The target is a phosphatase from Mammaliicoccus, possibly a single domain of it: MDKVERIIKTIKAEKNRTDKHFKGIEFNIRQNEVVMIFDYDETVNNVKQDPHYIKHNKDPEWLTLEELEKIQQALHEQNIHFIERRDEFM

The starting nanobody, numbered sequentially along its chain: QVQLQESGGGLVQPGGSLRLSCAASGSVFNIYFTGWYRQVPGKERELVATITRSDRTDFADSARGRFTISRGNAKNTVYLQMNNLKPEDTAVYYCWSLYDLKRFRETWGQGTQVTVSS

Predicted structure:
């Protein structure tokens, strides 16, 4: 399965979960690469009552700018919320 | 706070191998993402390889198939195994970690020199 296709499938699956409060995707854009982060609402999810909640968060993904464009287009088509942050390389 | 210490660089002939190590200390339980960047003087740093908290790996095209990235038994050390080295792999290699996803905190090592030359 193509990397972009895998990531889009994963995002769709996370949106449809009932055991996690998926908020959307954060893209951290850094020069020529992007870190994609799955964002969850941890304040509403009774983290104190279920210590395993955070363990099941999806790991971040490393993307090229080309992959970013493809994924964002798919997110727009699916009405999945995302934000962009641009951090300077330090 | 997380501190990173690289080691394992050096001089190697074309076709040779090196293993870089990145030892993490401090608040290591919050590390989500560890990677290796490299930088040739006068050029921007480029991401080489990454490993996630769940041990999923990814590689830049220039490294794919030649490099592997793994985590040590204690989980506080990440290794970059570089095989079939080429002169264009000559660079300073930096270890990098992402911790605290809410605040997007990151930290960098001091760098280790890799030189591939006859």
């Amino acid at each position: 399965m193509d990397k972009v296709e895998r990531i889009i499938k994963t995002i769709k699956a996370e949106k449809n979960r009932t055991d996690k409060h998926f908020k959307g995707i954060e893209f951290n854009i850094r020069q020529n690469e992007v870190v994609m982060i799955f964002d969850y609402d941890e304040t509403v999810n009774n983290v104190k009552q279920d210590p395993h909640y955070i363990k099941h968060n999806k790991d971040p993904e490393w993307l090229t700018l080309e992959e970013l464009e493809k994924i964002q287009q798919a997110l727009h088509e699916q009405n999945i919320h995302f934000i962009e942050r641009r951090d300077e390389f330090m | 706070q997380v501190q990173l210490q690289e080691s394992g660089g050096g001089l190697v002939q074309p076709g040779g191998s090196l293993r870089l190590s990145c030892a993490a200390s401090g608040s290591v339980f919050n590390i989500y993402f560890t990677g290796w960047y490299r930088q040739v003087p006068g050029k921007e740093r480029e991401l080489v390889a990454t490993i996630t908290r769940s041990d999923r790996t990814d590689f830049a095209d220039s490294a794919r198939g030649r490099f592997t990235i793994s985590r040590g038994n204690a989980k506080n050390t990440v290794y970059l195994q570089m095989n079939n080295l080429k002169p264009e792999d000559t660079a300073v290699y930096y270890c990098w970690s992402l911790y605290d996803l809410k605040r997007f905190r990151e930290t960098w090592g001091q760098g280790t020199q890799v030189t591939v030359s006859s």

All structures and outcomes here are computed, with each effect judged by comparing predicted interfaces, and none is measured.

## Round 1: D58E

Relative to the starting design, our first reference, D58E in CDR2 is predicted to favor complex formation. The aspartate pairs with target K3 and rests against W62. Glutamate gives up W62 but forms salt bridges with both K3 and R6, despite approaching the target's acidic E61. Its extra reach probably helps, although the pose also shifts, bringing binder W96 and L98 onto W62. D58E is carried forward.

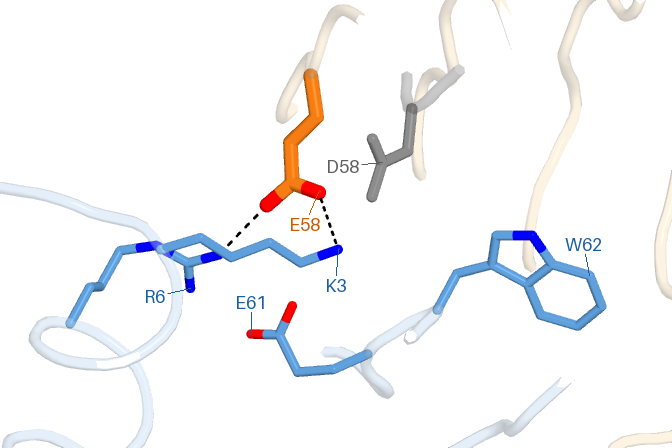
D58E with target K3, R6, E61 and W62, showing the old side chain in gray, the new one in orange and the target's residues in blue. The close-ups each come from a single predicted structure, whose polar contacts are dashed; some don't hold up in repeat predictions, and the text doesn't count them.

## Round 2: R56T

For R56T, also in CDR2, the predicted call is much weaker binding. The arginine lies against target R6, forms salt bridges with D59 and E61, and hydrogen-bonds to the P60 backbone. Threonine yields no reliable pose, and presumably lacks the reach and chemistry for that network.

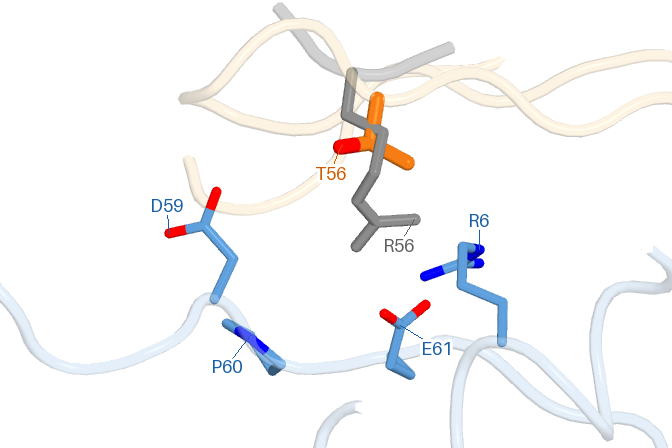
R56T with target R6, D59, P60 and E61.

## Round 3: F33R

The takeaway for F33R in CDR1 is that modelled binding deteriorates sharply. Phenylalanine covers target P60, E61 and W62, whereas the arginine variant cannot be placed with confidence. A charged group may be hard to bury against the proline and tryptophan rings, even with an acid nearby.

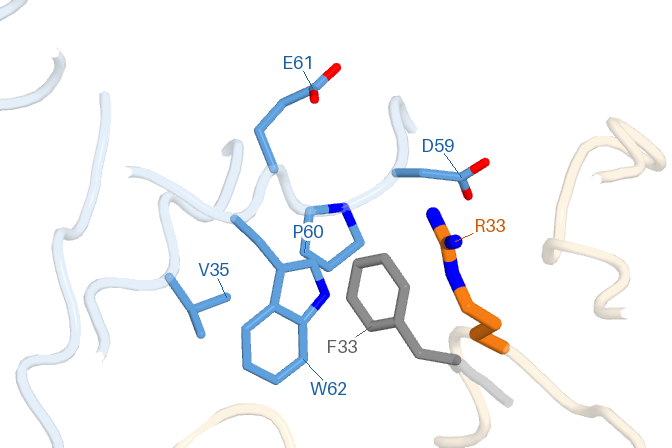
F33R with target V35, D59, P60, E61 and W62.

## Round 4: F104D

With F104D in CDR3, the predicted outcome is a large loss of affinity. The ring lies across target N28, R30, E33, V35 and W62. Aspartate leaves the pose uncertain, plausibly because it replaces a broad nonpolar surface with a small charge that prefers water.

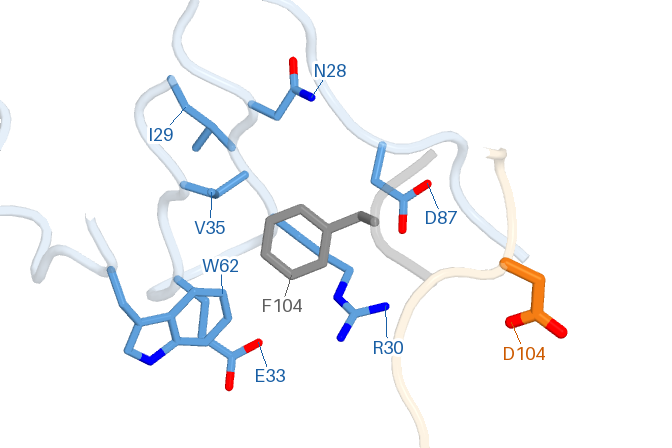
F104D, laid onto the earlier design's pose, with target N28, I29, R30, E33, V35, W62 and D87.

## Round 5: S54F

Against the reference, S54F in CDR2 seems to disfavor the modelled complex. Serine hydrogen-bonds to target D59, and no convincing arrangement emerges with phenylalanine. The likely cost is losing the hydroxyl while setting a bulky ring beside a carboxylate.

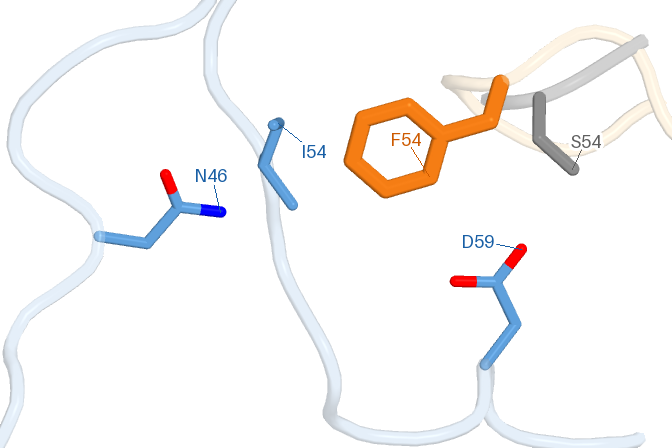
S54F with target N46, I54 and D59.

## Round 6: F104M

F104M does essentially nothing to predicted binding. In a shifted pose, methionine keeps target N28 and V35, leaves R30, E33 and W62, and picks up F89 and a backbone-to-backbone hydrogen bond with M90. A sizeable hydrophobic side chain apparently serves here without being aromatic. The reference keeps F104.

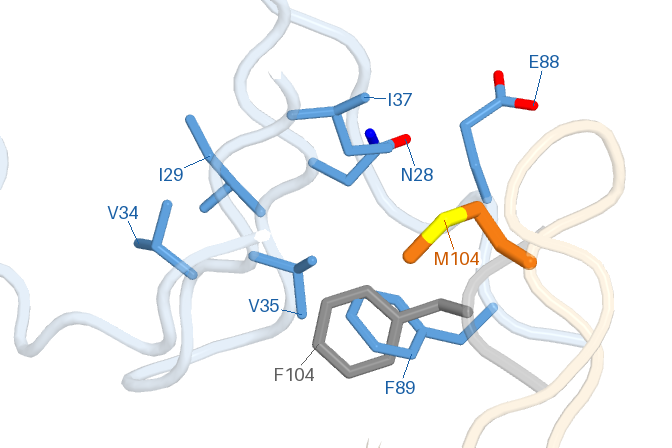
F104M with target N28, I29, V34, V35, I37, E88 and F89.

## Round 7: L98I

With L98I in CDR3, modelled binding deteriorates. Leucine sits against target V35 and W62, while its isomer gives no dependable pose. The two are similarly hydrophobic, so shape is the likelier issue: isoleucine branches closer to the backbone.

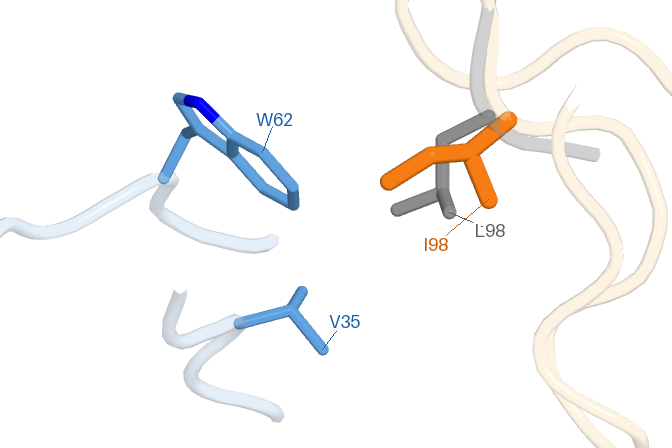
L98I, laid onto the earlier design's pose, with target V35 and W62.

## Round 8: R56K

R56K brings a large predicted drop in affinity. Lysine retains the charge that pairs with target D59 and E61, yet the complex has no well-defined pose. Taken with threonine, this suggests a need for arginine's flat guanidinium, which can hydrogen-bond to those acids and the P60 backbone together.

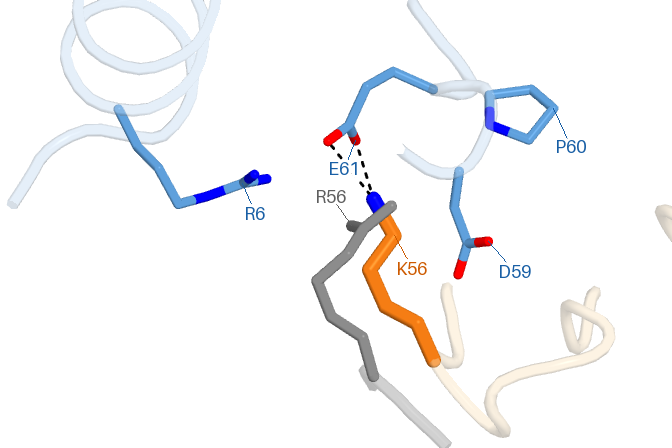
R56K with target R6, D59, P60 and E61.

## Round 9: L101T

Compared with the reference, L101T in CDR3 is expected to disfavor complex formation. Leucine contacts target I37 and P60, and its backbone hydrogen-bonds to N28. The threonine variant's placement is unresolved. That backbone bond remains possible in principle, so I suspect the smaller, more polar side chain covers the hydrophobic pair poorly.

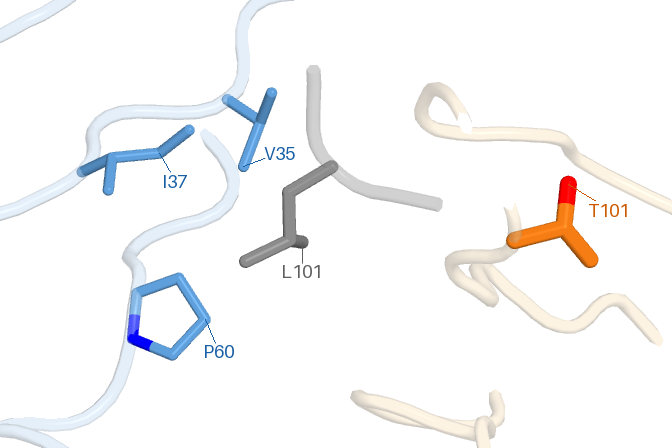
L101T, laid onto the earlier design's pose, with target V35, I37 and P60.

## Round 10: Y32R

For Y32R in CDR1, the predicted call is enhanced binding. Tyrosine rests on target P60, whereas arginine only grazes target I54, which hardly explains the gain. The pose shifts too: binder F33 reaches V35 and framework E44 hydrogen-bonds to Q31, while other contacts lapse. The benefit may therefore be indirect. Y32R joins D58E in the reference.

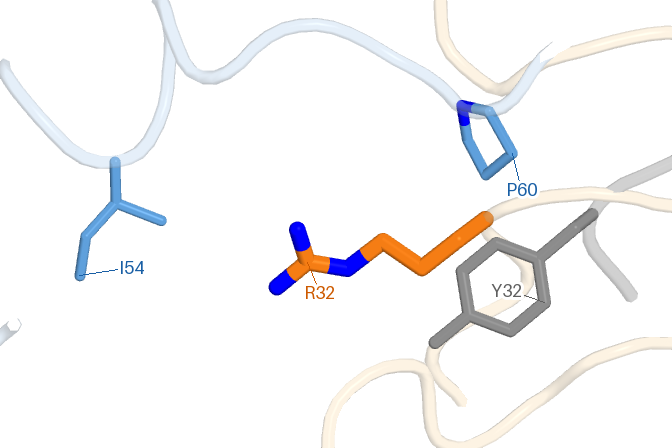
Y32R with target I54 and P60.

## Round 11: F33V

F33V makes modelled binding much worse. Phenylalanine now spans target V35, P60, E61 and W62, of which valine keeps only P60 and W62. Binder E58 also loses its salt bridge to K3. Valine is nonpolar but probably too short for this site.

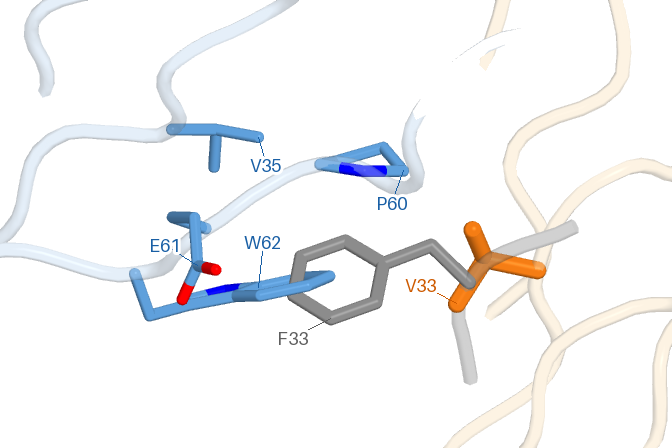
F33V with target V35, P60, E61 and W62.

## Round 12: F33M

The predicted outcome for F33M is a gain in affinity. Methionine releases target V35 and W62 but holds P60 and E61. Meanwhile, binder R32 gains a salt bridge to D59, and both R32 and L98 settle onto P60. Considering arginine and valine too, position 33 seems to suit a long, uncharged side chain, and methionine's flexibility may let its neighbors seat better. F33M enters the reference.

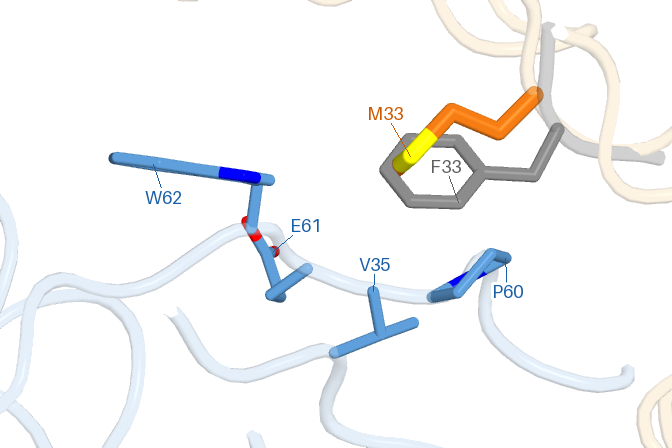
F33M with target V35, P60, E61 and W62.

## Round 13: R53S

Relative to the reference, R53S in CDR2 leaves predicted complex formation about unchanged. Arginine only brushes target D59, while serine hydrogen-bonds to it. Binder R32, T52 and S54 already engage that acid, so another partner may add little. R53 stays.

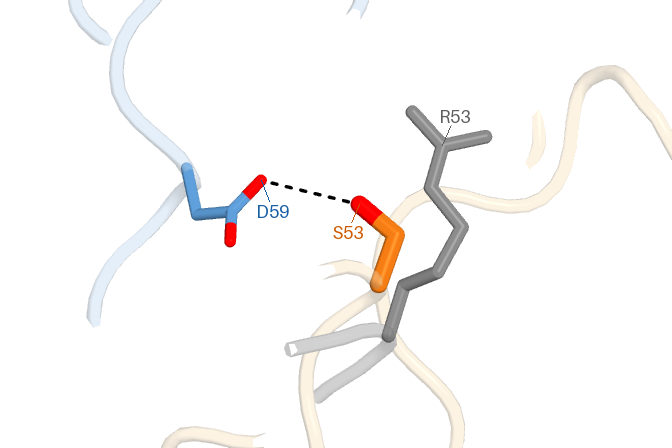
R53S with target D59.

## Round 14: L98M

L98M reduces predicted binding. Leucine now touches only target P60, and methionine extends to V35, I37 and F89 as well. However, binder L101 loses I37 and P60, and K102 loses its salt bridge to D39. The longer side chain seems to displace its loop neighbors. As with isoleucine, hydrophobicity alone does not appear to substitute for leucine's shape.

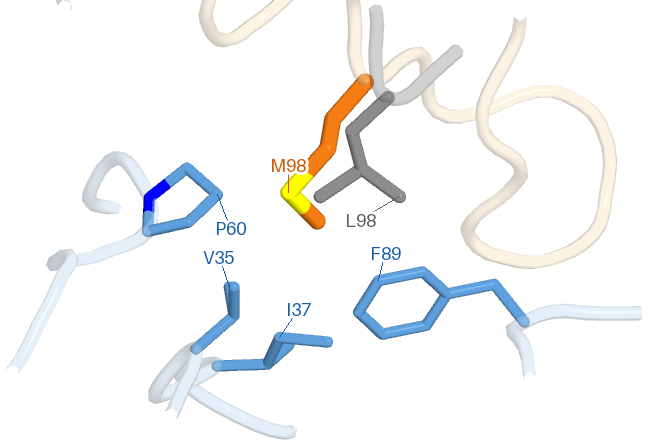
L98M with target V35, I37, P60 and F89.

## Round 15: F104H

With F104H, modelled binding falls steeply. Phenylalanine in this reference covers target N28, V35 and I37, but histidine keeps only I37. The pose moves, binder L101 loses its packing, and R32 parts from target D59. Alongside aspartate and methionine, this suggests that nonpolar bulk matters more than having a ring.

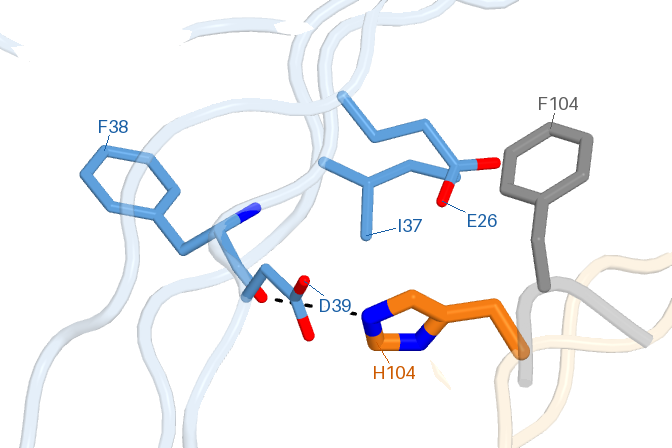
F104H, with the old binder laid onto the new pose, beside target E26, I37, F38 and D39.

## Round 16: F29S

F29S in CDR1 produces no appreciable change in predicted affinity. Neither side chain makes lasting contact with the target, which probably explains the indifference. The reference keeps F29.

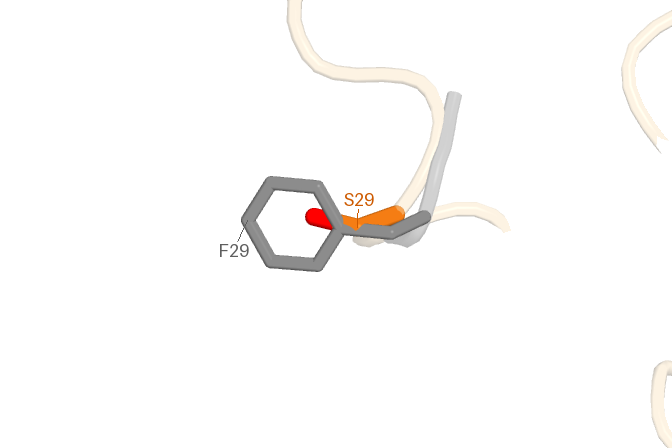
F29S, with no target residue near enough to be drawn.

## The final design

The best design carries Y32R/F33M/D58E and is predicted to bind far better than the start, with a confidently modelled interface: QVQLQESGGGLVQPGGSLRLSCAASGSVFNIRMTGWYRQVPGKERELVATITRSDRTEFADSARGRFTISRGNAKNTVYLQMNNLKPEDTAVYYCWSLYDLKRFRETWGQGTQVTVSS

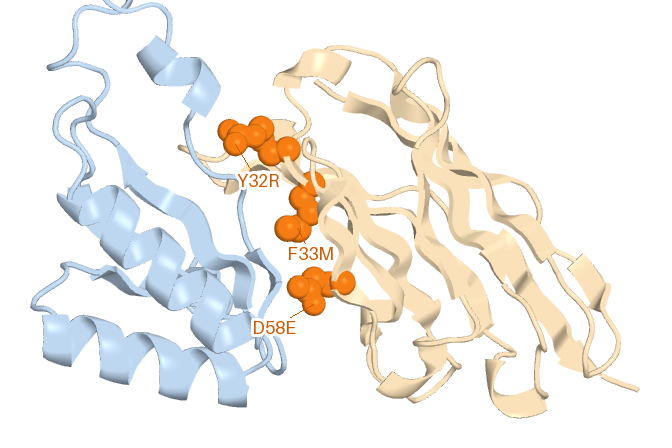
The final complex, with the target in pale blue, the binder in pale orange and the side chains that differ from the start as orange spheres.

## What this target wants

The predictions favor polar partners around the target's D59–E61 loop. Binder R56 pairs with E61, and neither lysine nor threonine stands in for it. T52 and S54 hydrogen-bond to D59, and R32 forms a salt bridge to it once M33 is present. Nearby, glutamate is preferred over aspartate at binder position 58, facing target K3 and R6.

They also favor well-fitted nonpolar side chains over target V35, I37 and P60: methionine at binder position 33, leucine at 98 and 101, and phenylalanine at 104, where methionine did about as well in an earlier reference. Binder K102 and E106 pair with target D39 and R30, and framework Y37 and L47 meet target E33 and W62, though none of these was varied.

The replacements to avoid, by these predictions, are short or charged side chains at binder position 33, polar ones at 101 and 104, a bulky ring at 54, and isoleucine or methionine at 98. Positions 29 and 53 tolerate serine. An added contact is expected to help only if the neighboring interactions can accommodate it.